# Designing a nanobody against a nucleotidyltransferase

The target is a nucleotidyltransferase from unclassified Eubacteriales, possibly a single domain of it.

Target sequence: MNSTIILNTIKKYRNNFIEYGISKIGLFGSYINDSNNEESDIDILIKFEEGKKNFDNYISIKFLLEDIFNKKVDLVDEDCIREELKYSILGSVMYV

Starting nanobody, numbered sequentially along the chain: QVQLVESGGGLVQAGGSLRLSCAASGRTFNIVFTGWFRQAPGKEREIVGAINWKVGSIYYADSVRGRVTISRDYAQNTVYLQMNSLKPEDTAVYYCAAGALIYDYEEGRPVLKRYWGQGTQVTVSS

The two are predicted to dock like this:
Amino acid sequence: MNSTIILNTIKKYRNNFIEYGISKIGLFGSYINDSNNEESDIDILIKFEEGKKNFDNYISIKFLLEDIFNKKVDLVDEDCIREELKYSILGSVMYV
Amino acid sequence: QVQLVESGGGLVQAGGSLRLSCAASGRTFNIVFTGWFRQAPGKEREIVGAINWKVGSIYYADSVRGRVTISRDYAQNTVYLQMNSLKPEDTAVYYCAAGALIYDYEEGRPVLKRYWGQGTQVTVSS
């Protein structure tokens, strides 16, 4: 599984993520940097629409993505990125 | 299309333990996750924890972390909530819920639908 397959799959499910209040969704981390292996978690960045951030939506998206890819997903909220990592992550993310 | 039946609730003294069961039937192959929720009188329903069926990832709410365990019996399509060190504050109706992918013909795509059990009362006396 490579970054192209992951991104195209996320694009297919875009309307499902919009339903949970997601305004942006993208791939970062090892799958973008070509440093992934069979044990790599999929690193996904999201942004919620104002007023749509809640835990029920977060867990629904996380578990939906894990079901789709049959792999653990590290789901990161763009608004919660540590300041030290912000430019690295946002500079490398490939949004759908 | 998915039916959930909770069991195992009841009255228990503070410090005690209970094991709740949630048996799923119907189109269970569509289930993505099962979760436990609770609602105390006069309060909003809150998540207790949830398990992803495919990957096995488990989440626990901070209010119960360290005191509860979620496990699954794959053969019986049953999810368990083991609760230990129970407190009067844990008194609530506990609901089992599942998220399942169902094709929505109006939307022309799969949607994640939520299904709920009828709930089981847990009462913790002091």

All structures here are computer models, and every effect on binding is predicted from them rather than measured.

## The CDR loops and the target's helices

What does N52Q, in the binder's CDR2, do to the starting design? Predicted affinity rises sharply. Asn52 packs against the target's Phe63 and hydrogen-bonds to its backbone. Gln52 does both and also reaches the target's Glu66, so the extra methylene probably lets the same amide chemistry cover more of this helix. The mutation is carried forward in the working design.

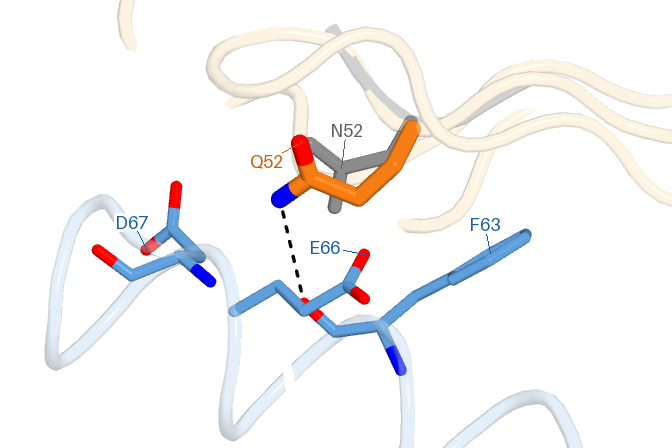
N52Q, with the old side chain in gray, the new one in orange and the target's Phe63, Glu66 and Asp67 in blue. Throughout, dashed lines are the polar contacts of just the one model drawn; the text goes by what most predictions agree on, which may be fewer bonds.

How does V32K fare in CDR1? Computed binding goes down. Val32 rests against the target's Phe63 and Asp67, whereas lysine forms a salt bridge with Asp67 and leaves Phe63. The new charge pair seems a poor trade for nonpolar contact with the aromatic ring, and valine stays.

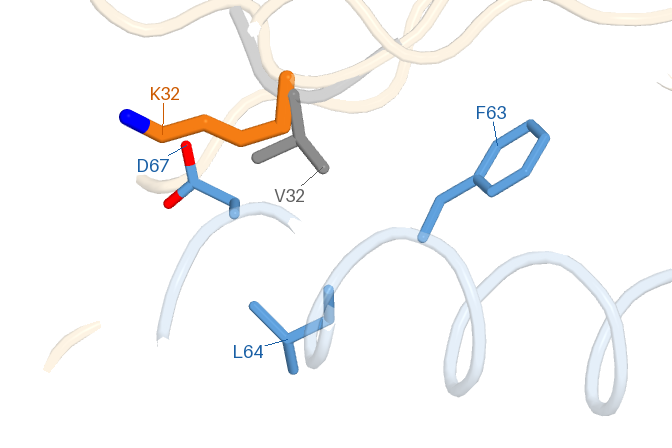
V32K beside the target's Phe63, Leu64 and Asp67.

What happens with P110N in CDR3? Predicted binding is unchanged. Both residues hydrogen-bond to the target's Asn16 through their own backbone, which likely explains why the side chain makes little difference. The working design keeps proline.

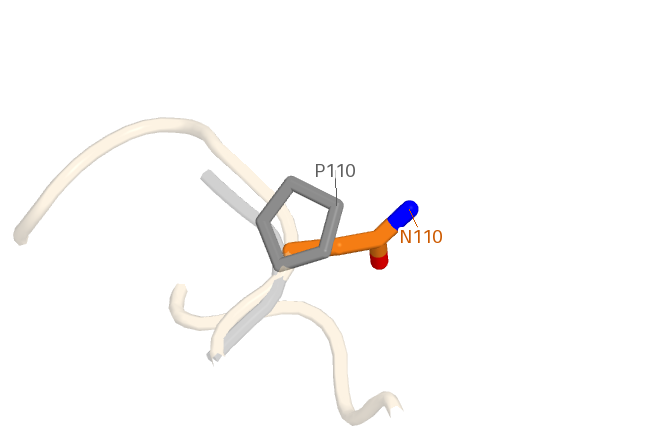
P110N, with no target residue near enough to be drawn.

Back in CDR2, what is the effect of S57R? Predicted affinity falls. Serine's hydrogen bond to the target's Glu66 becomes a salt bridge, but the binder's Gln52 loses its backbone bond to Phe63 and its contact with Glu66. The long arginine may crowd its neighbors, and new framework contacts with the target's Asp56 do not compensate.

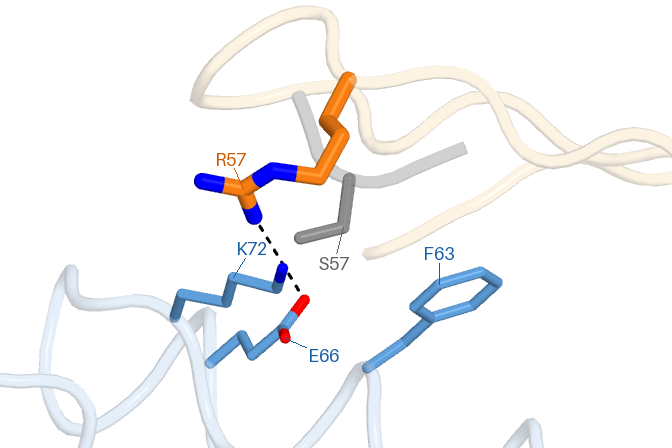
S57R near the target's Phe63, Glu66 and Lys72.

And S57N, at the same position? It scores below the working design. Asparagine keeps the hydrogen bond to the target's Glu66 and adds packing there, yet the binder's Arg109 and Arg114 lose their salt bridges and Val55 leaves the target's Lys72. Both larger residues disturb other contacts, suggesting that serine's small size matters, and Ser57 is retained.

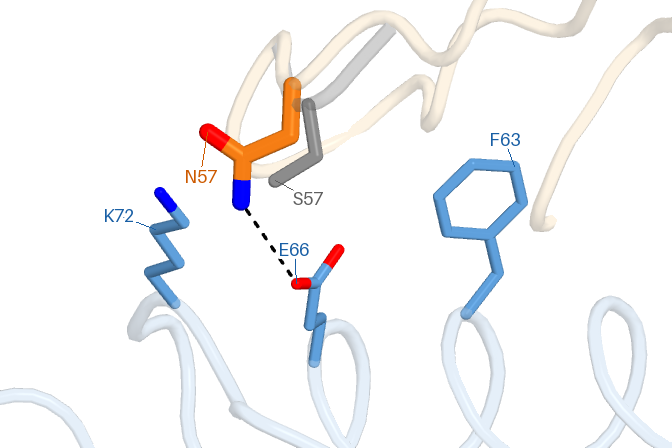
S57N with the target's Phe63, Glu66 and Lys72.

## CDR3 and position 51 of CDR2

Where does R114Y, in CDR3, leave the design? Predicted binding is reduced. Arg114 forms a salt bridge with the target's Asp56 and a hydrogen bond with Ser60, and tyrosine keeps only the latter. The binder's Leu112 also loses its backbone bond to the target's Tyr20. These losses need not be the cause, since the bulky ring itself may fit poorly. The mutation is dropped.

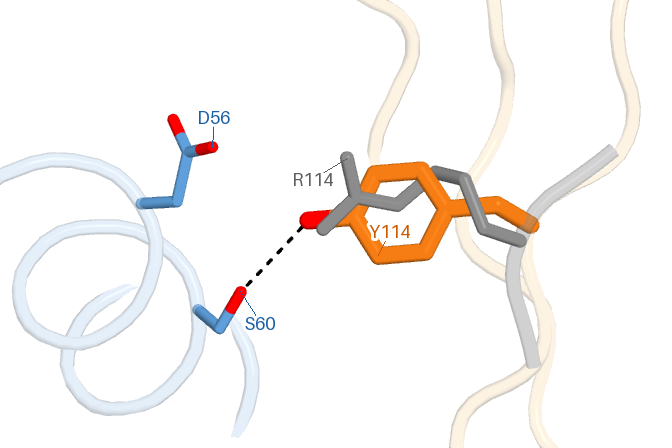
R114Y next to the target's Asp56 and Ser60.

What comes of I51F in CDR2? Computed binding holds about level. Isoleucine only grazes the target's Phe63, and phenylalanine does no more, so the added ring finds little to engage. Contacts elsewhere reshuffle without net benefit, and Ile51 remains.

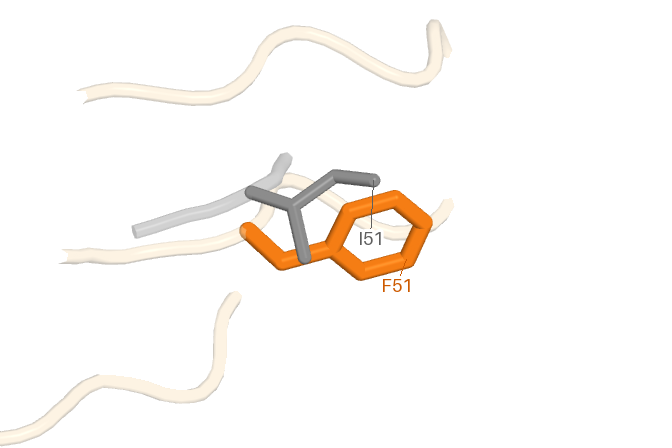
I51F, shown with no target residue in drawing range.

How does the step to L101K in CDR3 turn out? It scores about even with the working design. Like leucine, lysine lies against the target's Leu64, and it adds a salt bridge to Asp67. Meanwhile the binder's Arg114 loses its bridge to Asp56 and Leu112 its bond to Tyr20, so gains and losses may cancel. Leucine is kept.

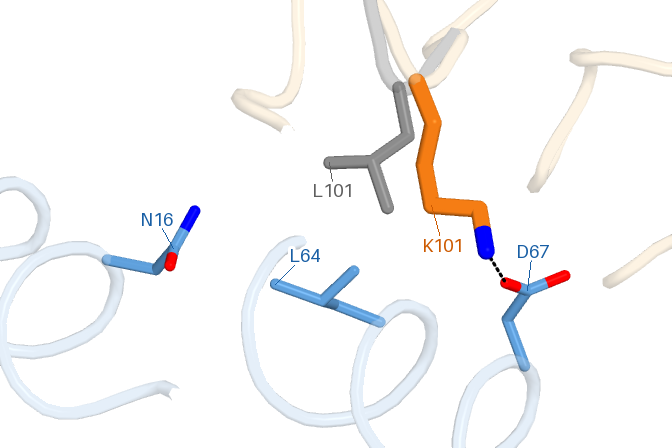
L101K among the target's Asn16, Leu64 and Asp67.

What about R114N? Predicted affinity is essentially unchanged. Asparagine makes no lasting contact with the target, giving up both Asp56 and Ser60, and the binder's Leu112 again loses its bond to Tyr20. The salt bridge therefore looks dispensable, and tyrosine's penalty more likely comes from its bulk or shape. With nothing gained, Arg114 stays.

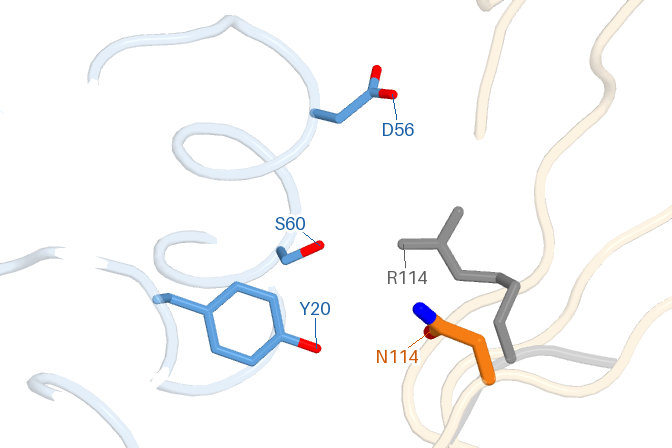
R114N with the target's Tyr20, Asp56 and Ser60.

## CDR2 and the base of CDR3

What does V55R do at the tip of CDR2? Computed binding goes down. Val55 nestles against the target's Glu66 and the loop residues Asn70, Lys71 and Lys72. Arginine adds a hydrogen bond to the Asn70 backbone but leaves Lys72, and the binder's Gln52 loses touch with Glu66. A long, positive side chain plausibly sits badly beside two lysines, and it is not adopted.

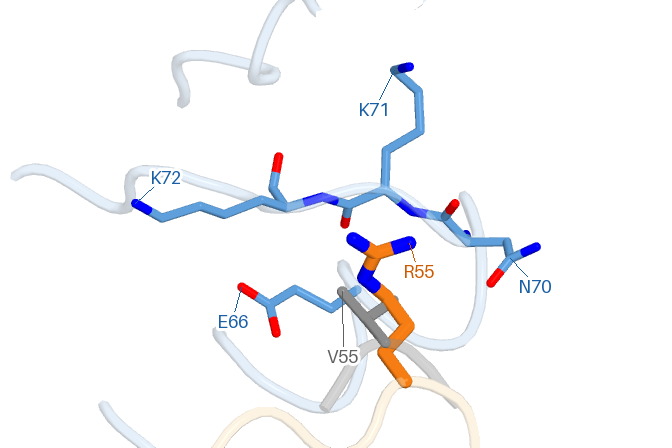
V55R against the target's Glu66, Asn70, Lys71 and Lys72.

How does G99N, at the base of CDR3, compare? Predicted binding is improved. Glycine has no stable contact with the target, and asparagine just brushes Tyr20 and Ser60. The binder's Ser57 gains packing on the target's Phe63, while Arg114 loses its bond to Ser60. These small shifts do not clearly explain the gain, though replacing a flexible glycine may steady the loop. The mutation joins N52Q in the working design.

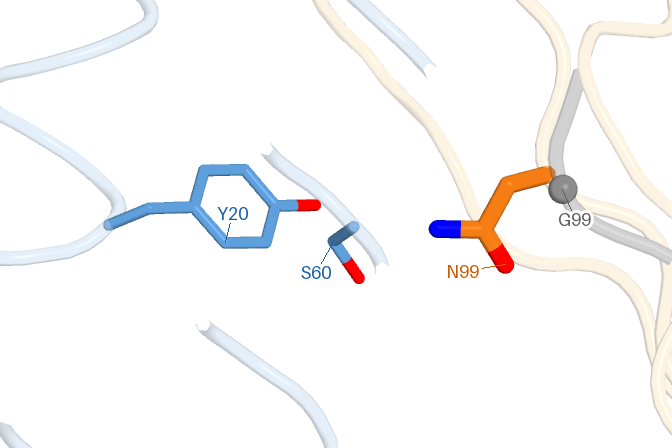
G99N near the target's Tyr20 and Ser60.

What follows from A50Q in CDR2? Predicted affinity stays about where it was. Alanine scarcely reaches the target's Phe63, while glutamine packs against both Ile59 and Phe63. However, the binder's Val32 loses Phe63, so one contact may simply displace another. Ala50 is retained.

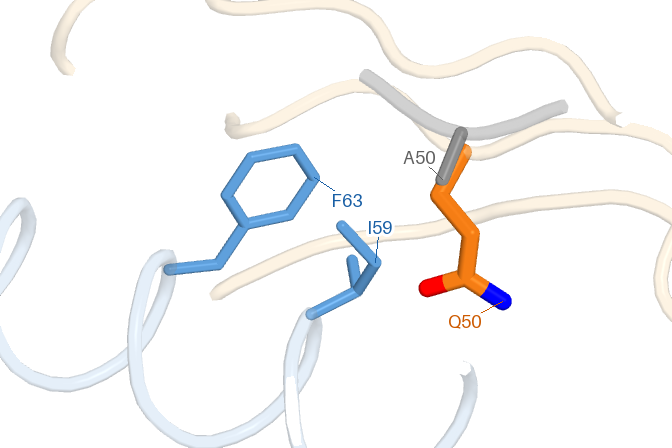
A50Q beside the target's Ile59 and Phe63.

How does V55T play out? It scores level with the working design. Threonine hydrogen-bonds to the target's Glu66 and still packs there and on Lys71, but gives up Asn70 and Lys72. Unlike arginine, it is uncharged and close to valine in shape, which may be why it is tolerated. Valine stays.

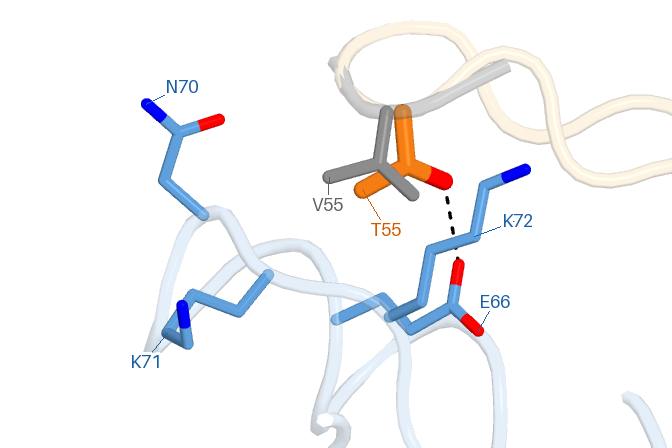
V55T with the target's Glu66, Asn70, Lys71 and Lys72.

## The edges of the interface

What is the result of R109H in CDR3? Computed binding hardly moves. Arg109 packs on the target's Asn15 and forms a salt bridge with Glu19. Histidine keeps the packing and exchanges the bridge for a hydrogen bond to Asn15, while the backbone of the binder's Leu112 gains a bond to Asn16. The exchange appears neutral and is not carried forward.

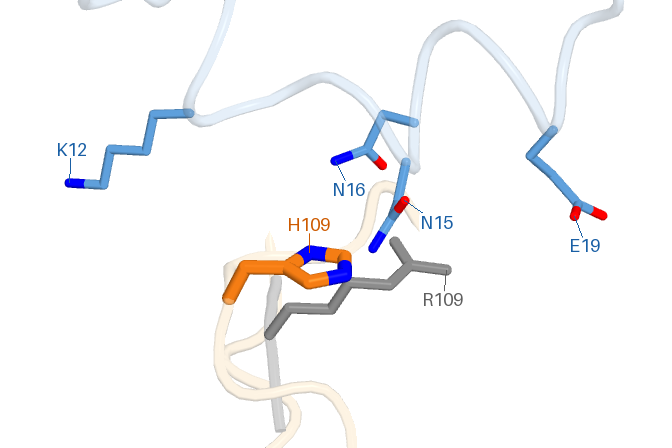
R109H near the target's Asn15, Asn16 and Glu19.

What does Y59W bring to CDR2? Predicted binding is about the same. Tyrosine and tryptophan both lie against the target's Phe55 and Ile59, so either ring seems adequate for this hydrophobic patch. The binder's Arg109 also gains a hydrogen bond to the target's Asn16, with no evident benefit, and Tyr59 remains.

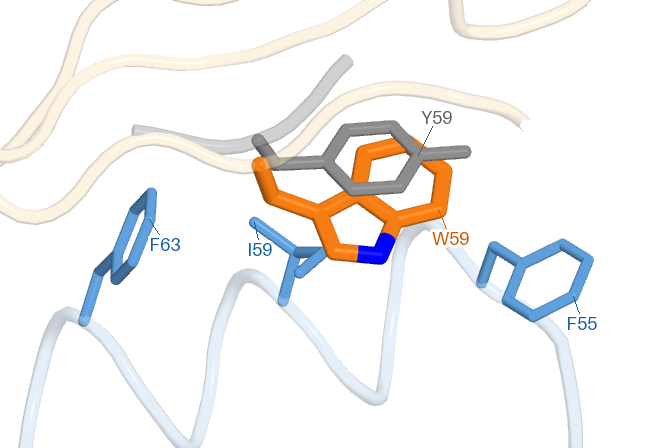
Y59W against the target's Phe55, Ile59 and Phe63.

And R109L, back in CDR3? Predicted affinity neither rises nor falls appreciably. Leucine keeps the packing on the target's Asn15 but cannot pair with Glu19. The binder's Leu101 and Pro110 pick up the target's Tyr13, and Leu112 bonds to Asn16. As with histidine, the salt bridge appears replaceable, though the working design keeps arginine.

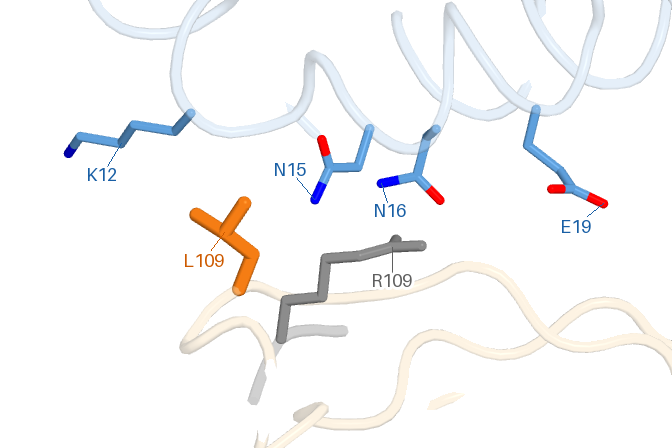
R109L alongside the target's Asn15, Asn16 and Glu19.

How does the design respond to K54Y in CDR2? Predicted affinity falls. Lys54 packs on the target's Asp67, forms a salt bridge with it and hydrogen-bonds to its backbone. Tyrosine only skims Asp67 and Asn70. Losing this hold on the acidic end of the helix is the likely cause, and lysine stays.

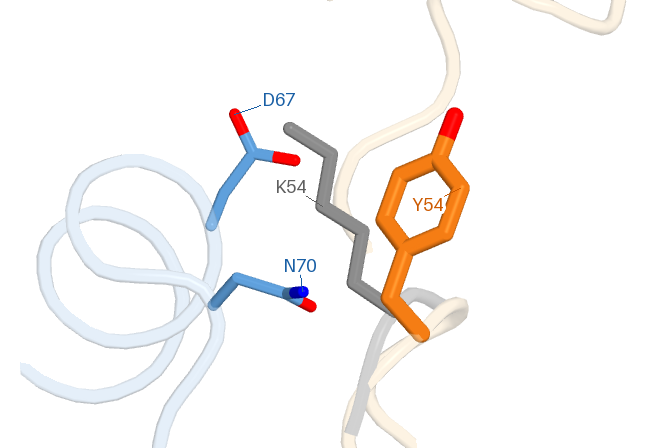
K54Y by the target's Asp67 and Asn70.

What does P110L do in CDR3? Computed binding is effectively unchanged. Leucine preserves the bond from the binder's backbone to the target's Asn16, just as asparagine does, again suggesting that the side chain matters little. Proline is kept.

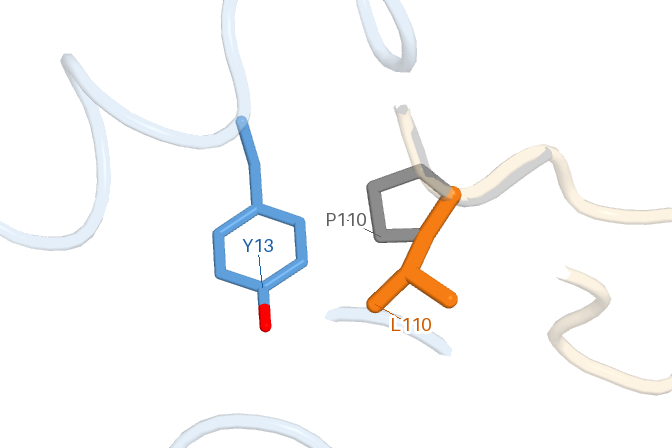
P110L near the target's Tyr13.

## The interface as a whole

The best design is N52Q+G99N. Its predicted affinity is far above that of the starting nanobody, and its interface is modelled with confidence.

Final sequence: QVQLVESGGGLVQAGGSLRLSCAASGRTFNIVFTGWFRQAPGKEREIVGAIQWKVGSIYYADSVRGRVTISRDYAQNTVYLQMNSLKPEDTAVYYCAANALIYDYEEGRPVLKRYWGQGTQVTVSS

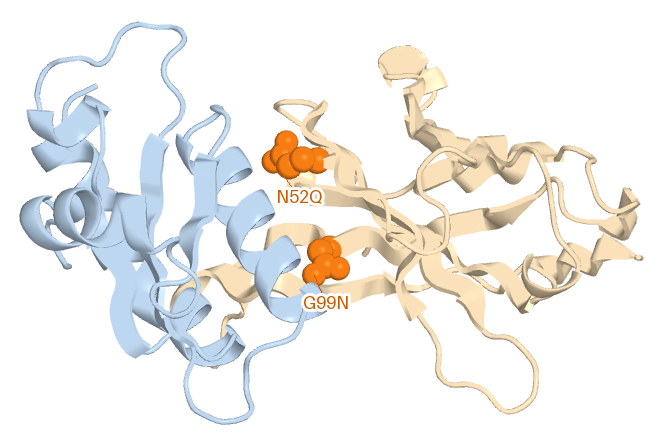
The whole final complex, with the target in pale blue, the binder in pale orange and the side chains that differ from the start as orange spheres.

The predictions favor a binder centered on the target's Phe63, Glu66 and Asp67. On the binder, that means glutamine at 52 to span Phe63 and Glu66, lysine at 54 to hold Asp67, a small serine at 57 for Glu66, and nonpolar valine at 32 against Phe63. Position 55 suits compact valine or threonine beside the target's lysine-bearing loop, and either tyrosine or tryptophan at 59 covers the target's Phe55 and Ile59. In CDR3, asparagine is preferred to glycine at 99, for reasons that remain uncertain, while 109 and 110 accept varied side chains.

The models argue against larger residues at 57, lysine at 32, arginine at 55, and tyrosine at 54 or 114. An extra salt bridge is not enough in itself: those introduced at 32, 57 and 101 each come with losses of other contacts, and none improves predicted binding.